Designing a minibinder for ribosomal protein bL9

A proline sits in an exposed loop of the large ribosomal subunit protein bL9, its rigid, nonpolar ring following a pair of leucines. Beside it, strands and another loop present a mix of polar, nonpolar and charged side chains. This surface is the target for a helical minibinder of 90 residues.

Target sequence: MAQAILLQDHDELGERGAVIDVSPGYLRNYLVPRKLAQPATPAAIADSERRRQAAERAAEEAAAKAEETAALLRKTVLTISHQAGDDGRLFGSVTSQEIADAVRQARGVRLDKRRVLLPEPIKTTGTHMVTVEVVDGVTADIKTIVTPQA

Starting binder: SKVRRFQTMLELFISKLLEQARADGDRRALRALSRLLKAAKSERARSRRYLEEVLMEAAETFKEMRRRSGGGGDEELERDLEELLRMMKQ

Folding the sequences together gives this model.
């Protein structure tokens, strides 16, 4: 068996950058010519592991910072004025873009509207819990109060 | 659109599953759900068929998570899954 580093994601062998054990013939005659893998020297293996660990630490730091932002947003109350009828129904609706704008105005947190996970626009006054995604897999439910505009 | 609404609800479901997997310390589920969330956000997620495949994998992961954690169910997650499955069959 020979050690190699994958150059591309592979369903059976693993993810790009993984160190794999394969037959020397398979590596030499199939994987290398197709640029699917390269032979792993001890230096290349060590370097791959160092990059992997660095990437992991960076991801942990980013997640920690995102969780701090999410915690701030969970304490946040958004107030949005919108034209409404006497029955509490809005003329129009509160959209994901309006929520993103309100978050930026309230806390300086810039969110793409696609990070506001709002399946349907808000069509009534009152209190709504709106989920926003700070980064993939880190969310916050934000209390959003929609008030009638005079 | 109906496809975007389905996609958004799927992203919400997977995000809630990620939170649960974190609370459970379920690293296998975390890896699978992270991949599925990226899939749900990808350019291929414009395809309803692709989103349905992502949902089925997320549902299987949820089932495995419940089995590993001793079966206690989150009623909200079950309800969310049922709604997604209903939308899929329309």
């Amino acid at each position: 068996m020979a050690q190699a580093i994958l150059l591309q994601d592979h369903d059976e062998l693993g993810e790009r950058g993984a160190v794999i054990d394969v037959s020397p013939g398979y590596l030499r005659n199939y994987l290398v010519p197709r640029k699917l893998a390269q032979p792993a020297t001890p230096a290349a293996i060590a370097d791959s592991e160092r990059r992997r660990q660095a990437a992991e630490r960076a991801a942990e730091e980013a997640a920690a910072k995102a969780e701090e932002t999410a915690a701030l947003l969970r304490k946040t109350v958004l107030t949005i004025s919108h034209q409404a009828g006497d029955d509490g129904r809005l003329f129009g609706s509160v959209t994901s873009q309006e929520i993103a704008d309100a978050v930026r105005q309230a806390r300086g947190v810039r969110l793409d509207k696609r990070r506001v996970l709002l399946p349907e626009p808000i069509k009534t006054t009152g209190t709504h819990m709106v989920t926003v995604e700070v980064v993939d897999g880190v969310t916050a439910d934000i209390k959003t109060i929609v008030t009638p505009q005079a | 659109s109906k496809v975007r609404r389905f996609q958004t609800m799927l992203e919400l479901f997977i995000s809630k599953l990620l939170e649960q997997a974190r609370a459970d310390g379920d690293r296998r589920a975390l890896r699978a759900l992270s991949r599925l969330l990226k899939a749900a956000k990808s350019e291929r997620a414009r395809s309803r068929r692709y989103l349905e495949e992502v949902l089925m994998e997320a549902a299987e992961t949820f089932k495995e998570m419940r089995r590993r954690s001793g079966g206690g169910g989150d009623e909200e997650l079950e309800r969310d899954l049922e709604e997604l499955l209903r939308m899929m069959k329309q």

All structures and binding effects described here are computed, and none has been measured. Each variant makes one replacement in the template, meaning the best design so far, and is compared with it.

The first variant, T8K, changes a threonine in the binder's first helix that rests against the target's Leu117, Leu118 and Pro119. As a result of T8K, predicted affinity drops sharply. The lysine keeps only Pro119, and new contacts farther along the helix do not make up the difference. A long, charged side chain probably suits this nonpolar patch poorly.

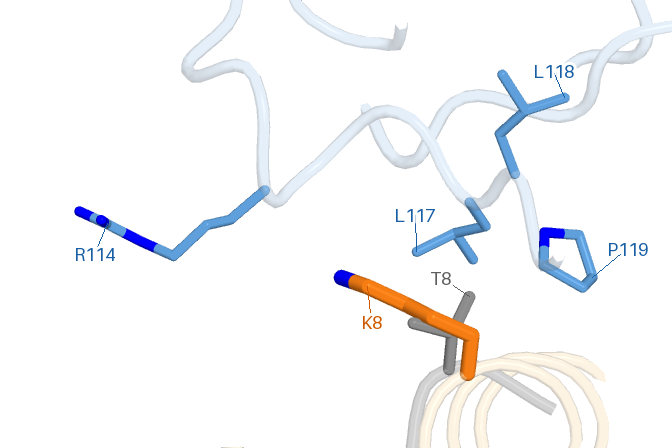
T8K beside target Arg114, Leu117, Leu118 and Pro119, with the old side chain in gray, the new one in orange and target residues in blue. Each close-up shows one of several predicted models, with close polar atoms joined by dashes; some don't hold up in repeat predictions, and the text doesn't count them.

One helical turn along, L12I replaces a leucine that touches the target's Leu117, Pro119 and Thr131. Here the replacement raises predicted binding. Isoleucine keeps the same partners, and the binder's Glu11 now also meets Leu117. Branching closer to the backbone may let a side chain of this size fit more snugly. L12I joins the template.

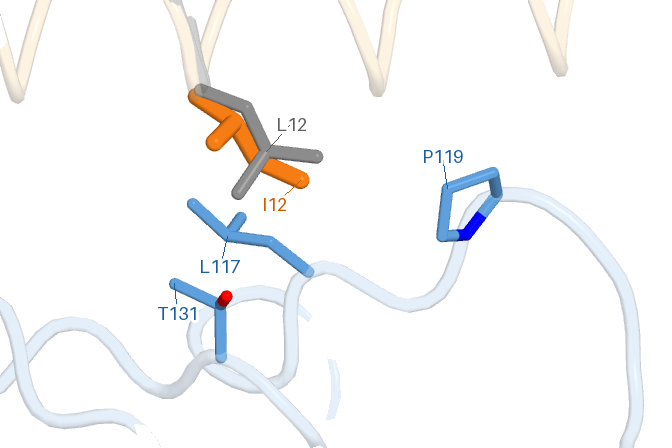
L12I with target Leu117, Pro119 and Thr131.

E11W alters that neighboring glutamate, which lies against target Leu117 and near the like charge of target Glu133. The modelled effect on binding is unfavorable. Tryptophan touches both residues and hydrogen bonds to Glu133, so its own contacts do not explain the loss. Elsewhere, binder Glu76 comes near target Asp141, a possible source of repulsion. Glu11 stays.

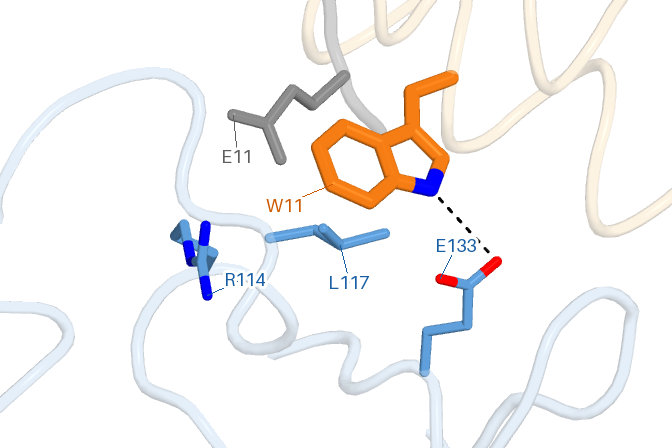
E11W with target Arg114, Leu117 and Glu133.

Y50N lies in the binder's third helix, where the tyrosine has no lasting contact with the target. With this replacement, predicted affinity holds. Asparagine does not engage the target either, which likely explains the indifference, although binder Glu11 slips off target Leu117. The template is unchanged.

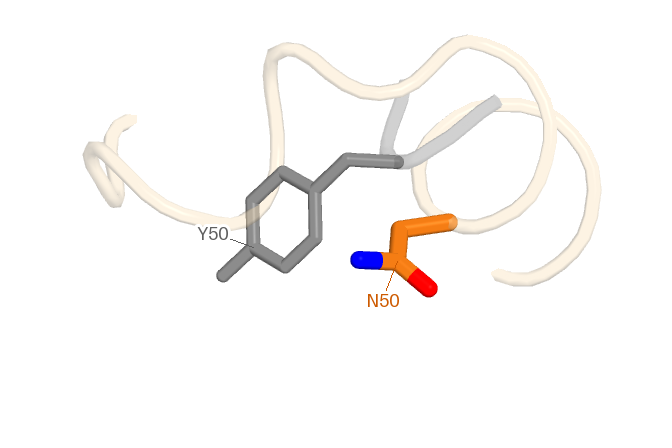
Y50N, with no target residue close enough to be drawn.

Back in the first helix, R22N replaces an arginine that hydrogen bonds to the backbone of target Gly137. Here the change greatly lowers predicted binding, and the binder can no longer be placed on the target with confidence. Asparagine can also donate hydrogen bonds, but it may lack the necessary reach or charge.

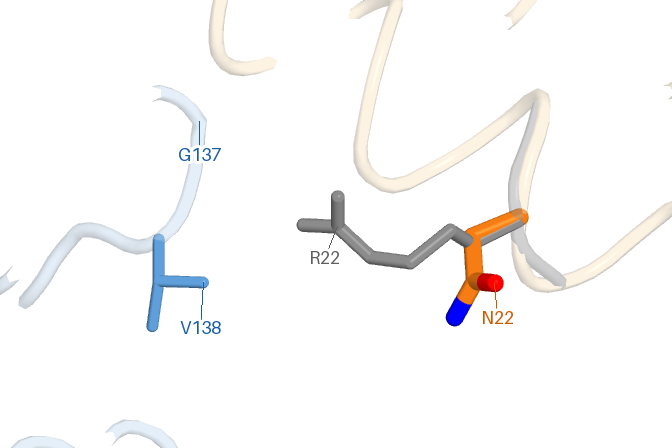
R22N laid onto the template's pose, near target Gly137 and Val138.

R22M exchanges the same arginine, with its bond to target Gly137, for methionine. The computed effect is strongly unfavorable, and again no reliable bound arrangement emerges. Methionine is long and flexible but has neither a charge nor a hydrogen bond donor in its side chain, which suggests that length alone is not enough.

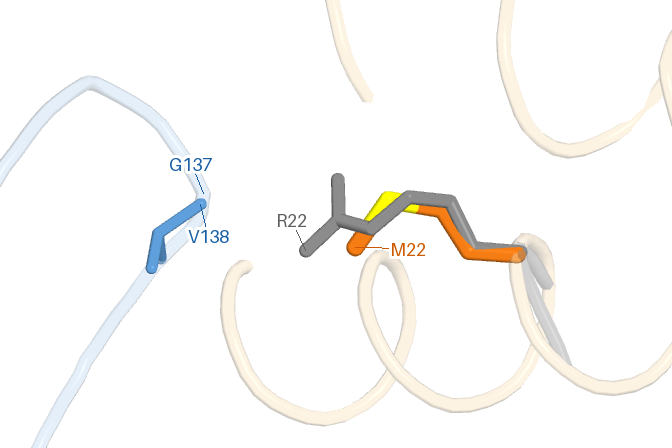
R22M overlaid on the template's pose, with target Gly137 and Val138.

In the binder's second helix, K41Q replaces a lysine that forms salt bridges with target Glu133 and Asp136 while sitting near target Arg115. As a result of K41Q, expected affinity falls steeply. Glutamine only grazes the acidic pair, and binder Glu19 ends up near the like charge of target Glu67. The lysine's attraction to the acids appears to outweigh any repulsion from Arg115, and Lys41 is kept.

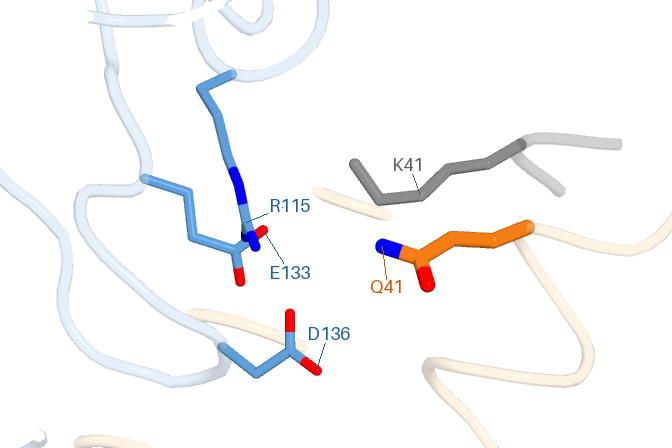
K41Q with target Arg115, Glu133 and Asp136.

R22I puts isoleucine in place of the binder arginine that reaches the backbone of target Gly137. Here predicted binding is much lower. The binder's placement is too uncertain to read contacts from. Since asparagine, methionine and isoleucine all fare alike, the position probably depends on arginine's combination of reach, charge and hydrogen bonding. The template retains Arg22.

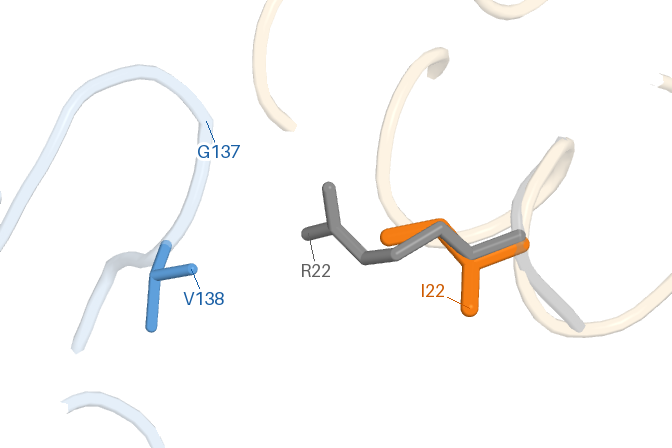
R22I laid onto the template's pose, beside target Gly137 and Val138.

T8I returns to the binder threonine that lies across target Leu117, Leu118 and Pro119. It has essentially no effect on modelled binding. Isoleucine covers the same residues and, like threonine, branches next to the backbone. Taken with the lysine result, this suggests that a compact, uncharged shape matters more than the hydroxyl group. Thr8 remains.

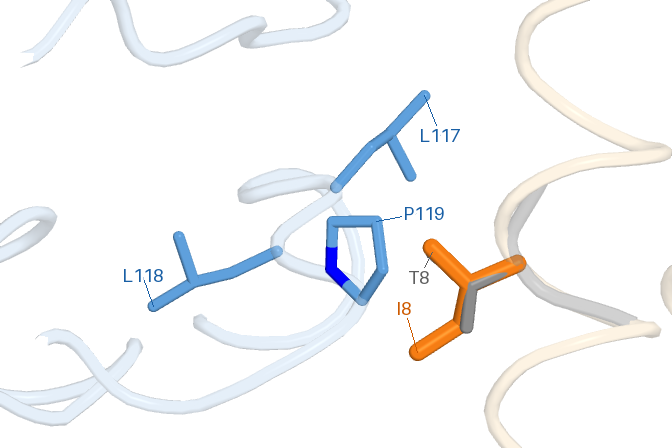
T8I with target Leu117, Leu118 and Pro119, the old binder laid onto the new pose.

I12V trims a carbon from the binder isoleucine that spans target Leu117, Pro119 and Thr131. As a result, predicted affinity decreases. Valine reaches only Leu117. In addition, binder Glu11 leaves Leu117, and binder Lys41 loses its salt bridge to target Asp136. The likely cost is that contacts disappear with nothing gained in exchange.

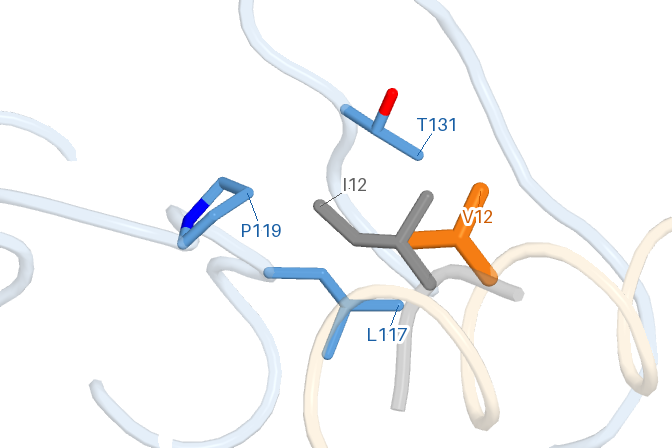
I12V with target Leu117, Pro119 and Thr131.

I12S replaces the same isoleucine, on the same target patch, with a small polar serine. Here predicted binding stays about level. Like valine, serine touches only Leu117, but this time binder Ser15 hydrogen bonds to target Glu133 and the Gly137 backbone, and binder Leu18 meets target Asp136. Binder Glu11 moves away from both Leu117 and the repelling Glu133. These adjustments may offset the lost packing, so size alone does not account for this position. The template keeps Ile12.

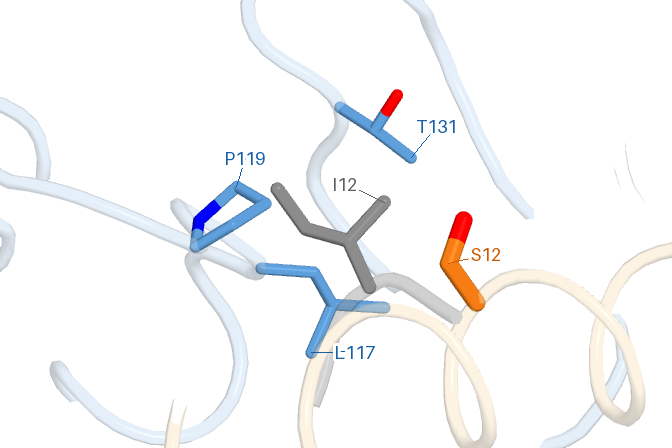
I12S with target Leu117, Pro119 and Thr131.

S15L enlarges a serine in the binder's first helix that only brushes target Glu133, Gly137 and Thr139. The prediction is strongly unfavorable. Leucine presses against all of them, but binder Glu11 loses target Leu117 and binder Ile12 loses target Thr131. The extra bulk plausibly props the helix away from its seat while crowding polar groups with a greasy side chain. Ser15 stays.

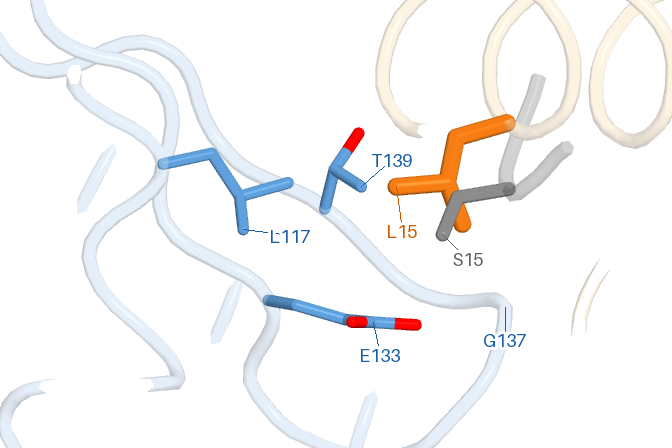
S15L with target Leu117, Glu133, Gly137 and Thr139.

Another turn along, E19M replaces a glutamate that hydrogen bonds to the backbone and side chain of target Thr139. As a result of E19M, computed affinity increases. Methionine gives up those bonds and lies against target Val138 and Thr139. Nonpolar packing may be worth more here because a charged group pays a price for shedding water. The gain comes even though binder Arg31 now approaches target Arg52, and E19M is carried forward alongside L12I.

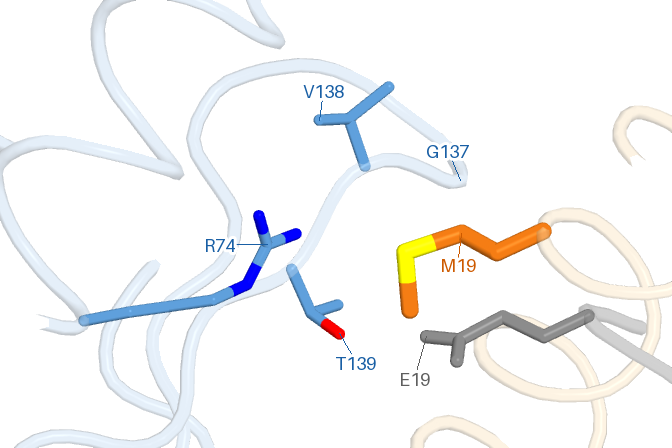
E19M with target Arg74, Gly137, Val138 and Thr139.

Near the start of the first helix, R5K changes an arginine that leans on target Pro119 and forms a salt bridge with target Glu120. Here the replacement keeps predicted binding steady. Lysine preserves both interactions and also rests against Glu120, so either long, positive side chain seems to serve. Arg5 remains in the template.

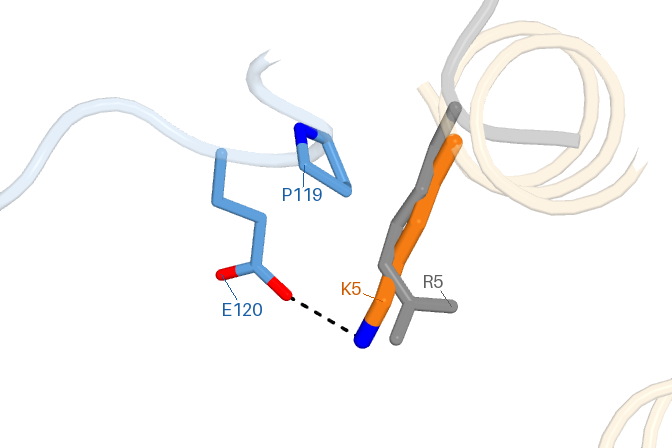
R5K with target Pro119 and Glu120.

M19K places lysine where the binder's methionine covers target Val138 and Thr139. The expected effect on binding is unfavorable. That packing vanishes and the lysine sits near the positive charge of target Arg74, while a new salt bridge from binder Arg27 to target Glu60 fails to compensate. With methionine ahead of both glutamate and lysine, the position appears to prefer a nonpolar side chain, and Met19 is kept.

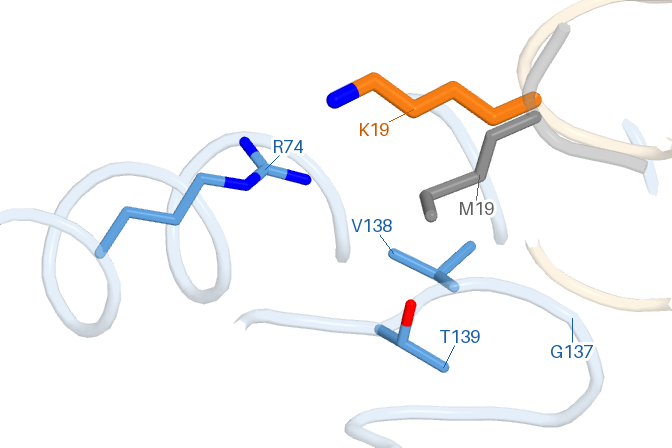
M19K with target Arg74, Gly137, Val138 and Thr139.

In the second helix, L37Y replaces a leucine that sits against target Asp136. As a result, modelled affinity decreases by a wide margin. The binder adopts a different pose, with the tyrosine over target Pro119. The larger ring probably cannot fit in the original arrangement, and the template keeps Leu37.

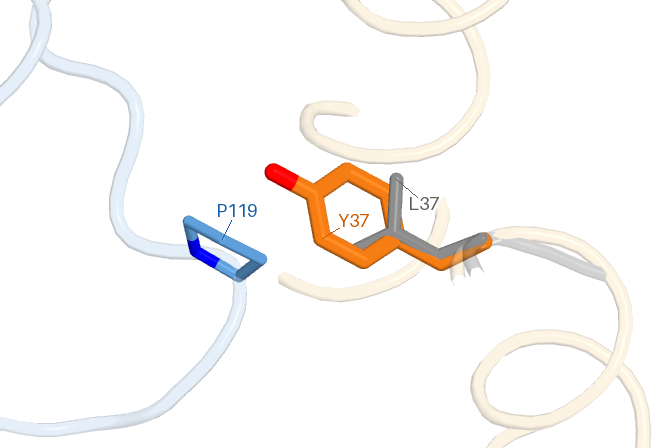
L37Y with target Pro119, the old binder laid onto the new pose.

S47N changes a serine in a binder loop that makes no consistent contact with the target. Here predicted binding is about the same. Asparagine also stays clear of the interface, presumably the reason it matters so little, and it is not carried forward.

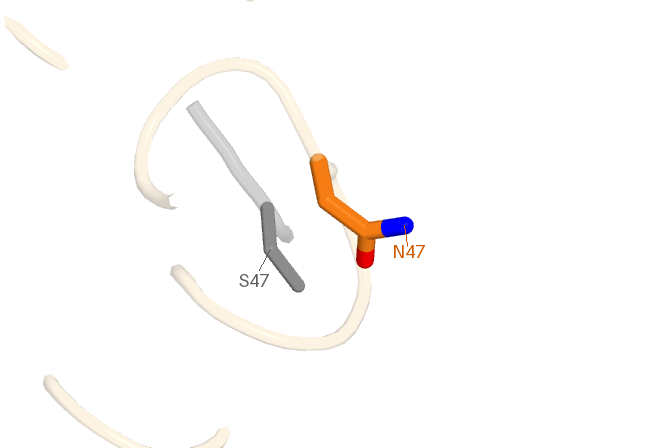
S47N, with no target residue near enough to show.

The best design overall is L12I+E19M. It is predicted to bind far better than the starting binder, and its interface is modelled with confidence.

Final binder: SKVRRFQTMLEIFISKLLMQARADGDRRALRALSRLLKAAKSERARSRRYLEEVLMEAAETFKEMRRRSGGGGDEELERDLEELLRMMKQ

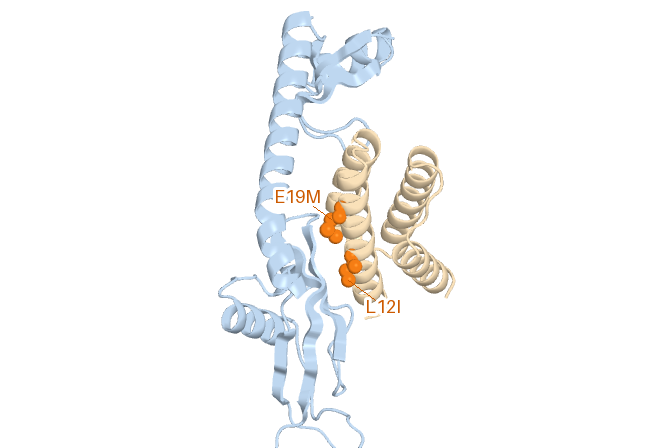
The final complex, with the target in pale blue, the binder in pale orange and the side chains of L12I+E19M as orange spheres.

Against this target, the predictions favor a helix that lays uncharged side chains along the surface from Pro119 to Thr139. Binder position 8 takes threonine or isoleucine against the proline loop. At position 12, isoleucine does better than leucine or valine, though serine roughly matches it with a different set of surrounding contacts. Position 15 appears to need something small, and position 19 favors methionine over target Val138 and Thr139.

Around that strip, the predictions favor well-placed positive charges on the binder: arginine or lysine at position 5 for target Glu120, Lys41 for target Glu133 and Asp136, and Arg22. That arginine reaches the target's Gly137 backbone in the starting model but pairs with target Glu60 and touches Ala63 in the final one, so its exact partner is less certain than its importance. Binder Leu37 completes the contact with target Asp136.

The changes to avoid, by the same predictions, are giving up the binder's Arg22 or Lys41, putting lysine at position 8 or 19, and adding bulk at position 11, 15 or 37, even when the larger side chain makes new contacts of its own.